The target was an AraC family transcriptional regulator from Lachnospiraceae, possibly only one domain of the full protein:
Target sequence: MPDLTKHNIPVAVINIIEWIRLYYNQPLTVQELAEMFGYNPTYLSSLFKKYTGYPLINYINRTRIAISKNLLINDITLKVRTIGKLCGFQDEKLFMKVFKKIEGITPTQYRDTFSHKHMNR
The binder was a nanobody, a single antibody domain that meets its target mainly through three loops, CDR1, CDR2 and CDR3:
Starting binder sequence: QVQLQESGGGLVQAGGSLRLSCAASERNLKFYAVGWFRQAPGREREFLAQIAPYGGKTYYAESVKDRTTISRDNAKNTVYLEMNNLNADDTGIYFCAAERPRFGRKRGEYDYWGQGTQVTVSS

Folding the sequences together gives this model.
Amino acid sequence: MPDLTKHNIPVAVINIIEWIRLYYNQPLTVQELAEMFGYNPTYLSSLFKKYTGYPLINYINRTRIAISKNLLINDITLKVRTIGKLCGFQDEKLFMKVFKKIEGITPTQYRDTFSHKHMNR
Amino acid sequence: QVQLQESGGGLVQAGGSLRLSCAASERNLKFYAVGWFRQAPGREREFLAQIAPYGGKTYYAESVKDRTTISRDNAKNTVYLEMNNLNADDTGIYFCAAERPRFGRKRGEYDYWGQGTQVTVSS
């Protein structure tokens, strides 16, 4: 997650980060976010990456994955596909791909690893 | 800028129902919290209901909660207020308002207002 304590972060970037924190599970696009806050989409994309280190879509996906990790270990009865949907992924295959890209393991492997660690197998 | 237009007002019989619409023409209302308010002559503007962005949570003033429903239809870019069991105290000008997507201390301050639609309840 980017360090929001950085000095002089533009209000535009802060507003988008806060919006993503609240509405990560909704359809989010660069175009709509730029329009909603009154910015040119290309400008917003470059500004966002400059101050966060991530392209906007990658930041959204990372936020969604962070939430999914909590769901995977805190509610073991929730199916992996349901967790992906609750976090805003349109299909299970995309969720699995993005999760593995970011975490290095699948959602199921993540759940098994941390559940086993907490239980001292 | 968000331009809001209320419709559906007019004369209603006591005990009847109203259904008001709040439509926007230039901005997508799904990104805004939208509220309904009313103002009777000589009285302060009264909050009635609010619906969160996207189709989220609804909030109602306690005085009207049991007979009022706020909803949105994002495909029509419209927010609705339905109120049943009307009485004379419901007479007034009804306004919709949208809260711009911002964060800070002034949550609940609405930035854009419609011109209002008159509702008159008769016996």
């Amino acid at each position: 997650m980017p360090d929001l304590t950085k000095h002089n972060i533009p209000v535009a970037v802060i507003n988008i980060i806060e919006w993503i924190r609240l509405y990560y599970n909704q359809p989010l696009t660069v175009q709509e976010l730029a329009e909603m806050f009154g910015y040119n989409p290309t400008y917003l994309s470059s500004l966002f990456k400059k101050y966060t280190g991530y392209p906007l879509i990658n930041y959204i996906n990372r936020t969604r994955i962070a939430i999914s990790k909590n769901l995977l270990i805190n509610d073991i009865t929730l199916k992996v596909r349901t967790i992906g949907k609750l976090c805003g992924f349109q299909d299970e295959k995309l969720f699995m791909k993005v999760f593995k890209k970011i975490e290095g393991i699948t959602p199921t492997q993540y759940r098994d690893t941390f559940s086993h660690k907490h239980m001292n197998r | 800028q968000v331009q809001l237009q209320e419709s559906g007002g007019g004369l209603v019989q006591a005990g009847g129902s109203l259904r008001l619409s709040c439509a926007a023409s230039e901005r997508n209302l799904k990104f805004y919290a939208v509220g309904w308010f009313r103002q009777a002559p000589g009285r302060e503007r009264e909050f009635l209901a609010q619906i969160a962005p996207y189709g989220g949570k609804t909030y109602y003033a306690e005085s009207v909660k049991d007979r009022t429903t706020i909803s949105r239809d994002n495909a029509k870019n419209t927010v609705y207020l339905e109120m049943n069991n009307l009485n004379a105290d419901d007479t007034g000008i009804y306004f919709c308002a949208a809260e711009r997507p911002r964060f800070g201390r002034k949550r609940g301050e609405y930035d854009y207002w419609g011109q209002g639609t008159q509702v008159t309840v008769s016996s």

Residues in both chains are numbered sequentially from the first one shown. No binding was measured here: the structures were predicted, and every judgement of binding was computed from them.

The site on the target was formed by two helical stretches and the loop between them. The first stretch contributed I14, N15, E18, W19, L22 and Y23, the loop Q26 and L28, and the second stretch E32, E35, M36 and F37. It was therefore a largely greasy, partly aromatic surface with acidic residues set into it.

In the starting model, three CDR1 residues of the binder met the second stretch. R27 hydrogen-bonded to the backbone of target E35, K30 formed a salt bridge with target E32, and F31 lay against target E32 and M36. In CDR2, binder P53 rested on target W19 and Y23, while binder Y54 covered W19, Y23 and Q26 and also hydrogen-bonded to W19. In CDR3, binder P101 touched target W19 and M36, and binder F103 reached N15, E18, W19 and L22. This design was the first current lead.

Round 1: F31L + F103Y

Introducing F31L + F103Y gave steady predicted binding, about level with the current lead. In CDR1, L31 kept the contacts of F31 with target E32 and M36. In CDR3, F103 had touched target N15, E18, W19 and L22; Y103 instead lay against I14 and E18, and its backbone hydrogen-bonded to N15. Both replacements retained sizeable side chains, which may be why little changed, though their separate effects could not be told apart. The lead kept F31 and F103.

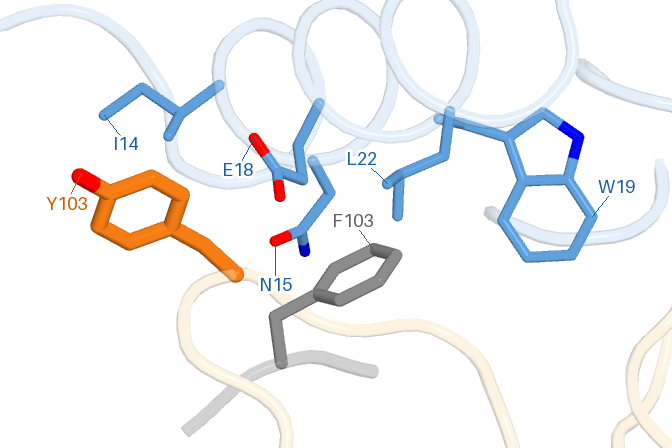
Close-up of F103Y, with the old side chain in gray, the new one in orange and target residues I14, N15, E18, W19 and L22 in blue. Here and below, any dashes link polar atoms that lie close in one sampled model; some don't hold up in repeat predictions, and the text doesn't count them.

Round 2: P53R + Y54T

Put simply, P53R + Y54T was predicted to make the binder stick to the target much less tightly. Both positions were in CDR2, where P53 had rested on target W19 and Y23, and Y54 had covered W19, Y23 and Q26 while hydrogen-bonding to W19. Neither new side chain could be placed reliably. Threonine is far smaller than tyrosine and has no ring, so lost aromatic cover was a plausible factor, but the pair did not show which replacement mattered more. The lead was unchanged.

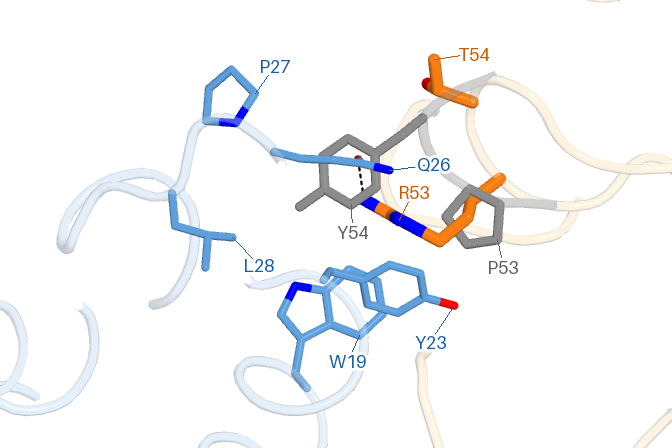
Close-up of P53R and Y54T, with target residues W19, Y23, Q26, P27 and L28.

Round 3: F31S

Predicted affinity for the target after F31S was greatly reduced. The phenylalanine in CDR1 had lain against target E32 and M36, and the model gave no dependable position for the serine that replaced it. Serine is small and polar, so it probably could not replace the greasy surface that F31 had offered to M36. F31 stayed in the lead.

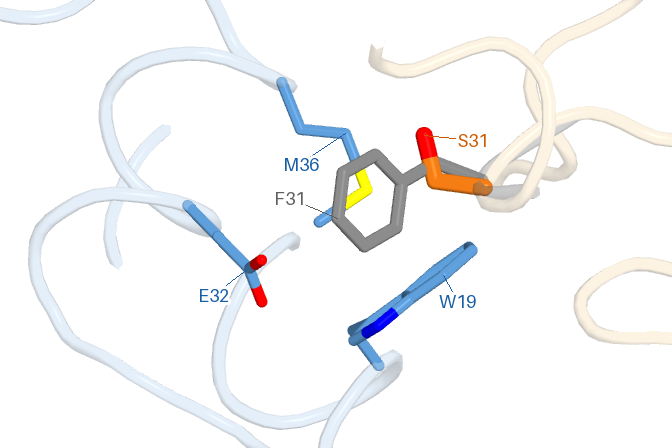
Close-up of F31S, with the variant laid onto the earlier design's pose and target residues W19, E32 and M36 shown.

Round 4: F31N

Following F31N, the complex with the target was predicted to be far less stable. The starting point was again F31 against target E32 and M36, and the placement of N31 was too uncertain to read contacts from. Asparagine is larger than serine but still polar and without a ring, which suggests that some bulk alone was not enough beside M36. The lead again kept F31.

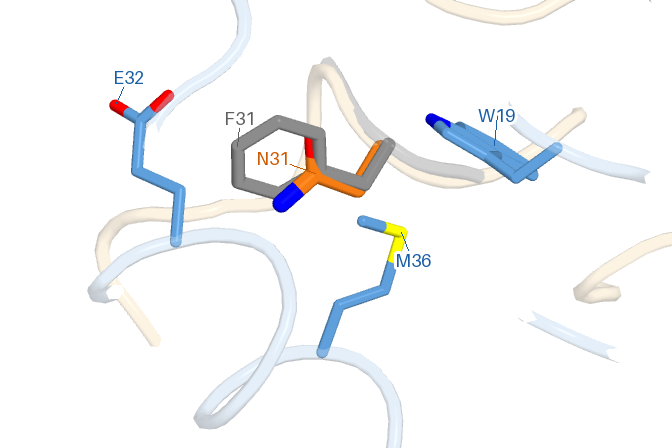
Close-up of F31N, with the variant laid onto the earlier design's pose and target residues W19, E32 and M36 shown.

Round 5: F31H + P101Y

A note on F31H + P101Y: predicted binding went down, by a plain margin. In the lead, F31 in CDR1 touched target E32 and M36, and P101 in CDR3 touched target W19 and M36. Neither H31 nor Y101 settled into a trustworthy position. Histidine has a ring but is more polar than phenylalanine, which may have suited M36 poorly; the pairing left the contribution of P101Y unknown. Neither replacement was carried forward.

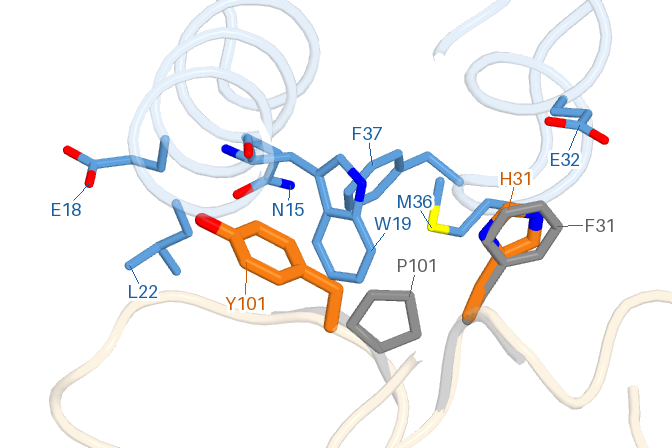
Close-up of F31H and P101Y, with the variant laid onto the earlier design's pose and target residues N15, E18, W19, L22, E32, M36 and F37 shown.

Round 6: P53R

Introducing P53R alone gave looser predicted binding, again by a plain margin. P53 had been a compact, nonpolar contact for target W19 and Y23, and the arginine had no well-defined place in the model. A long, charged side chain was probably a poor substitute on that aromatic patch. Since P53R was harmful by itself, it may account for part of the loss seen when it was joined to Y54T. P53 remained in the lead.

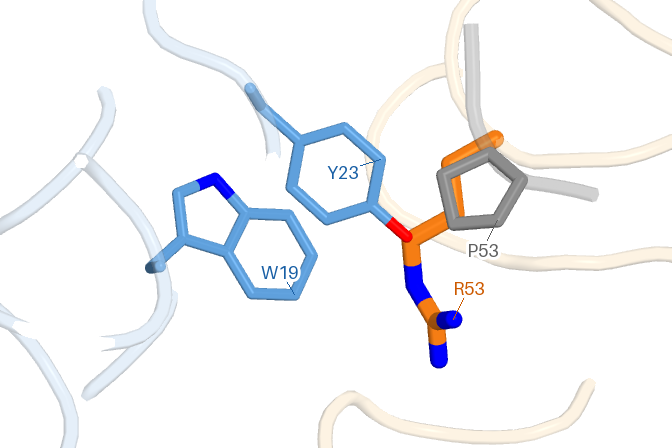
Close-up of P53R, with target residues W19 and Y23.

Round 7: K30Y

Put simply, K30Y was predicted to make the binder stick to the target much less tightly. K30 in CDR1 had formed a salt bridge with target E32. Tyrosine carries no positive charge to pair with that acid, the likeliest reason for the drop, although the model gave Y30 no reliable position. The lead kept K30.

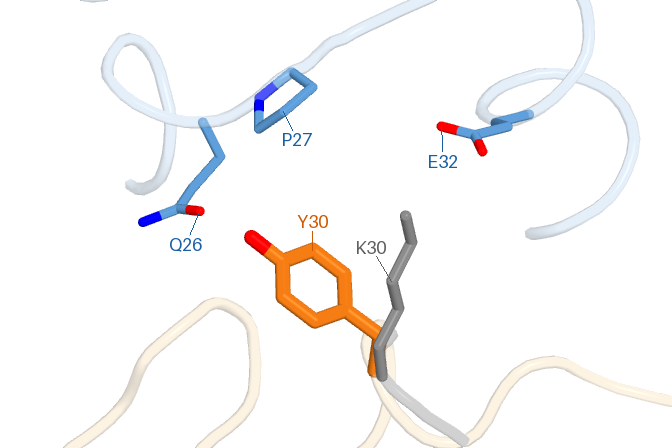
Close-up of K30Y, with the variant laid onto the earlier design's pose and target residues Q26, P27 and E32 shown.

Round 8: P101F

Predicted affinity for the target after P101F was plainly improved. P101 in CDR3 had touched only target W19 and M36; F101 reached N15, E18, W19, L22 and F37. Nearby, binder F103 gave up W19 and L22, gained I14 and formed a backbone hydrogen bond to N15, while R27 lost its bond to the backbone of E35. The larger aromatic surface of F101 probably outweighed these losses. P101F was carried forward in the new lead.

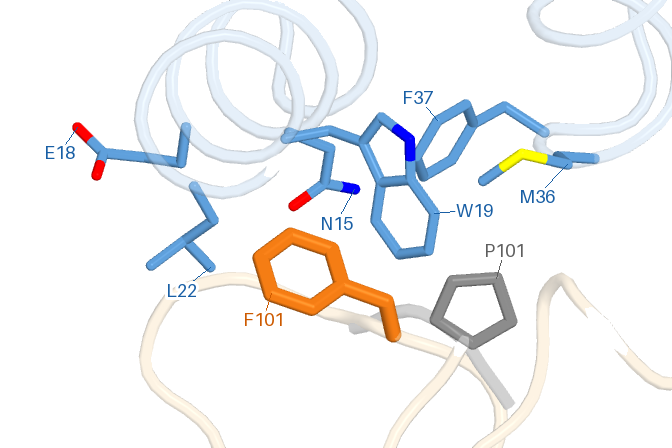
Close-up of P101F, with target residues N15, E18, W19, L22, M36 and F37.

Round 9: F31W + F103Y

Following F31W + F103Y, the complex with the target was predicted to be more stable, by a plain margin. F31 had touched target E32 and M36, and W31 added E35. Y103 kept what F103 already had: contact with I14 and E18, and the backbone hydrogen bond to N15. Binder R27 now hydrogen-bonded to the backbones of target E35 and M36. The broader tryptophan ring was a reasonable source of the gain, but the two replacements were not separated. Both entered the lead.

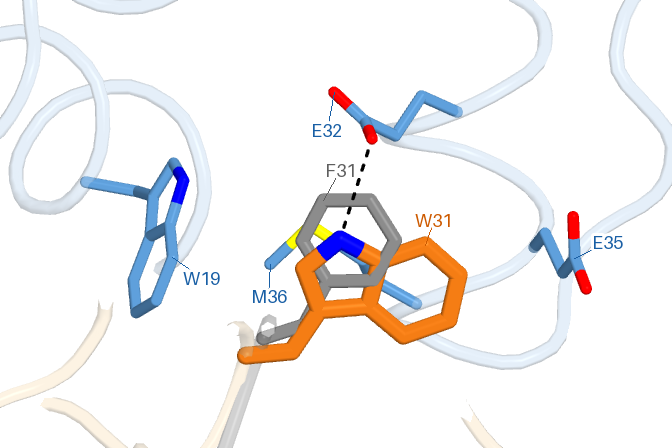
Close-up of F31W, with target residues W19, E32, E35 and M36.

Round 10: Y103W

A note on Y103W: predicted binding stayed put. W103 repeated the contacts of Y103, lying against target I14 and E18 with its backbone hydrogen-bonded to N15. Another large aromatic residue seemed to fill the same role, with no visible return from its extra size. The lead kept Y103.

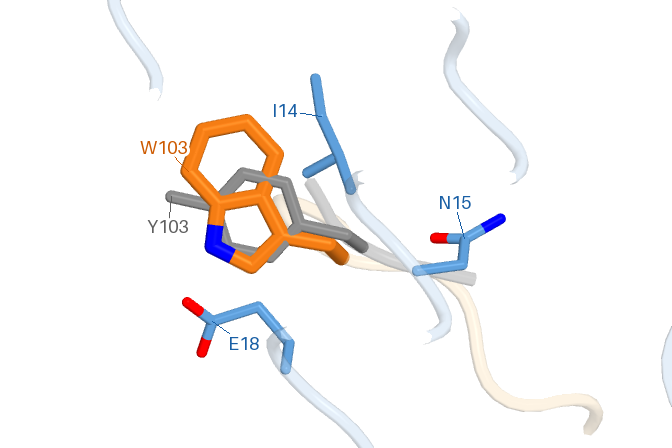
Close-up of Y103W, with target residues I14, N15 and E18.

Round 11: Y103N

Introducing Y103N gave plainly looser predicted binding. Y103 had met target I14 and E18 and held N15 through its backbone, whereas N103 made no lasting contact with the target. Binder R100 gained a hydrogen bond to the backbone of M36, but R27 lost its bond to the backbone of E35, and F101 lost L22. The smaller, ringless asparagine probably offered too little surface here. Y103 stayed.

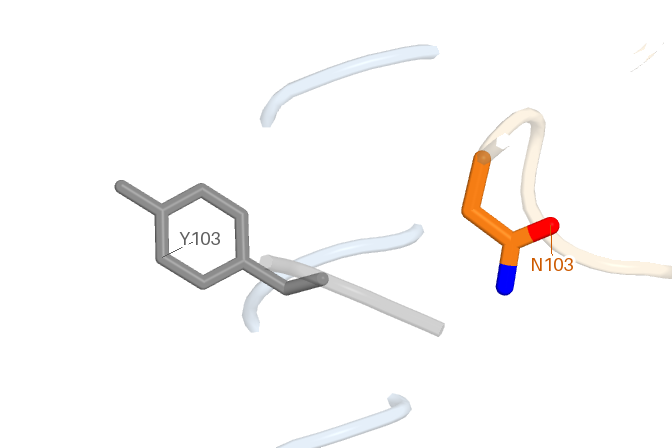
Close-up of Y103N, with the old binder laid onto the new pose and no target residue near enough to be drawn.

Round 12: Y54L

Put simply, Y54L was predicted to make the binder stick to the target much less tightly. L54 still covered target W19, Y23 and Q26, but the hydrogen bond from Y54 to W19 was gone. Elsewhere, binder R27 lost its bond to the M36 backbone, W31 exchanged E35 for W19, and P53 left Y23. Leucine has neither a ring nor a polar group, so greasy contact alone appeared insufficient. Y54 remained in the lead.

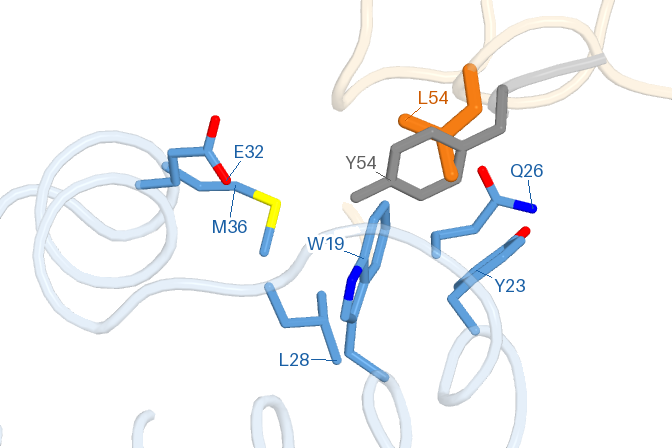
Close-up of Y54L, with target residues W19, Y23, Q26, L28, E32 and M36.

Round 13: Y54N

Predicted affinity for the target after Y54N was greatly reduced. Y54 had combined broad cover of target W19, Y23 and Q26 with a hydrogen bond to W19; N54 could not be positioned with any certainty. Asparagine can hydrogen-bond but is small and has no ring, so polarity without aromatic surface also looked inadequate. The lead did not change.

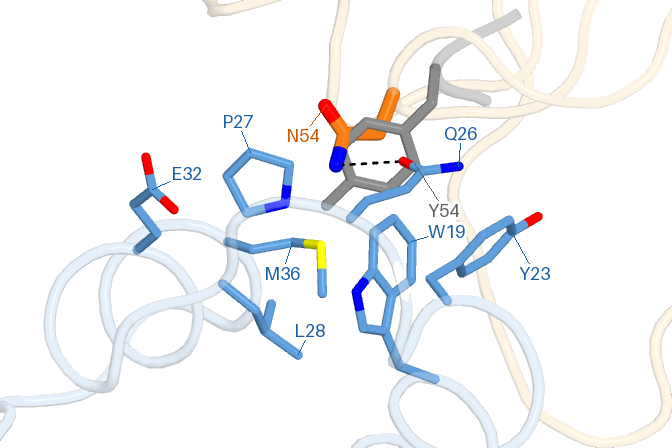
Close-up of Y54N, with target residues W19, Y23, Q26, P27, L28, E32 and M36.

Round 14: R100Y

Following R100Y, the complex with the target was predicted to be equally stable. R100 in CDR3 had only grazed target F37, and Y100 did no more. With so little contact before or after, a level result was unsurprising. R100 stayed in the lead.

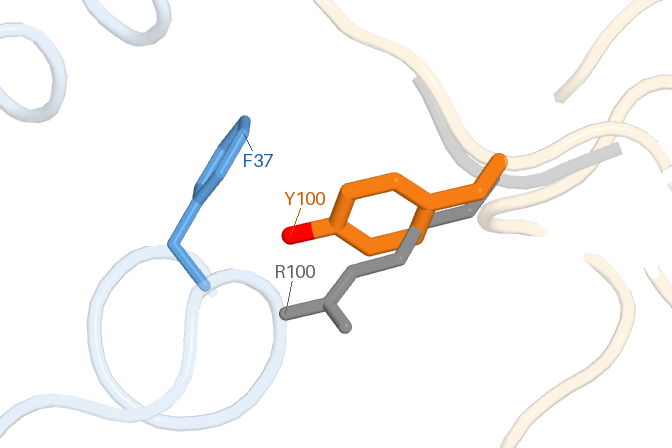
Close-up of R100Y, with target residue F37.

Round 15: R100W

A note on R100W: predicted binding went up, by a plain margin. Where R100 had only skimmed target F37, W100 lay against both M36 and F37. Binder F101 gave up its own contact with F37. The large, greasy surface of tryptophan probably suited these two nonpolar residues. R100W joined the lead.

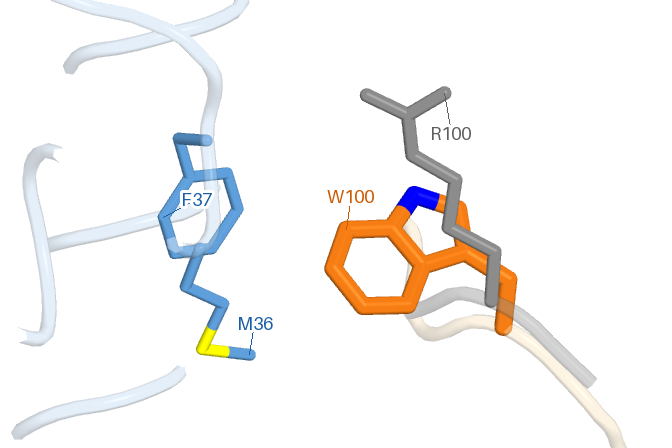
Close-up of R100W, with target residues M36 and F37.

Round 16: Y54I

Introducing Y54I gave much looser predicted binding. Y54 had covered target W19, Y23 and Q26 and hydrogen-bonded to W19, while the position of I54 was left unresolved. Isoleucine is greasy but has no ring and no side-chain hydrogen-bonding group, which probably made it a poor stand-in. Y54 was retained.

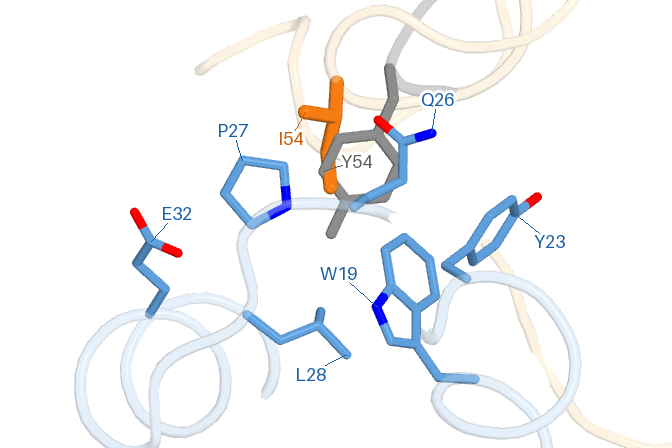
Close-up of Y54I, with target residues W19, Y23, Q26, P27, L28 and E32.

The overall best was therefore the lead set in round 15, which carried F31W, R100W, P101F and F103Y. It was predicted to bind far better than the starting design, with moderate confidence in its modelled interface.
Final binder sequence: QVQLQESGGGLVQAGGSLRLSCAASERNLKWYAVGWFRQAPGREREFLAQIAPYGGKTYYAESVKDRTTISRDNAKNTVYLEMNNLNADDTGIYFCAAEWFRYGRKRGEYDYWGQGTQVTVSS

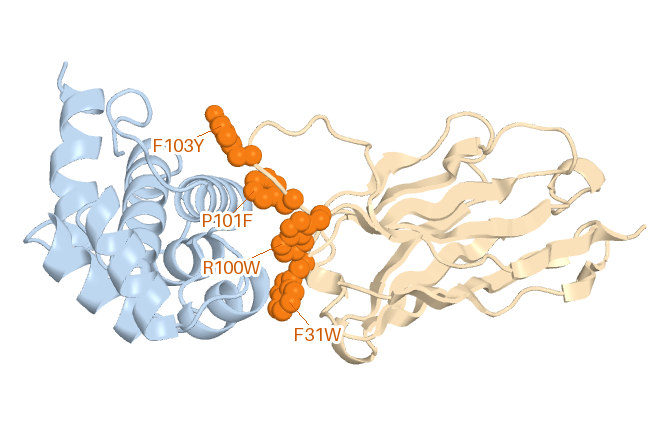
The whole final complex, with the target in pale blue, the binder in pale orange and the side chains that differ from the start as orange spheres.

What this target wanted from a binder

The predictions favored a binder that laid aromatic side chains over the target's greasy surface and kept a positive charge for its acidic edge. Position 54 was the least tolerant: tyrosine served target W19, Y23 and Q26 with both a ring and a hydrogen bond, and leucine, isoleucine and asparagine each fell far short. Threonine did too, though only alongside P53R. Beside it, P53 was best left compact and nonpolar, since arginine weakened predicted binding.

At position 31, facing target E32 and M36, a large nonpolar side chain was favored. Serine and asparagine were to be avoided, and histidine was doubtful because it was tried only with P101Y. Leucine held level and tryptophan accompanied a gain, each in combination with F103Y. K30 was worth keeping opposite E32, as losing its charge was costly in the one replacement tried.

In CDR3, phenylalanine at 101 was favored for its reach across N15, E18, W19 and L22; tyrosine there was never tested alone. Position 103 suited a large aromatic residue near I14 and E18, with tyrosine and tryptophan equivalent and asparagine worse. At position 100, tryptophan helped by covering M36 and F37, whereas tyrosine added nothing, so an aromatic ring paid off there only when it made real contact.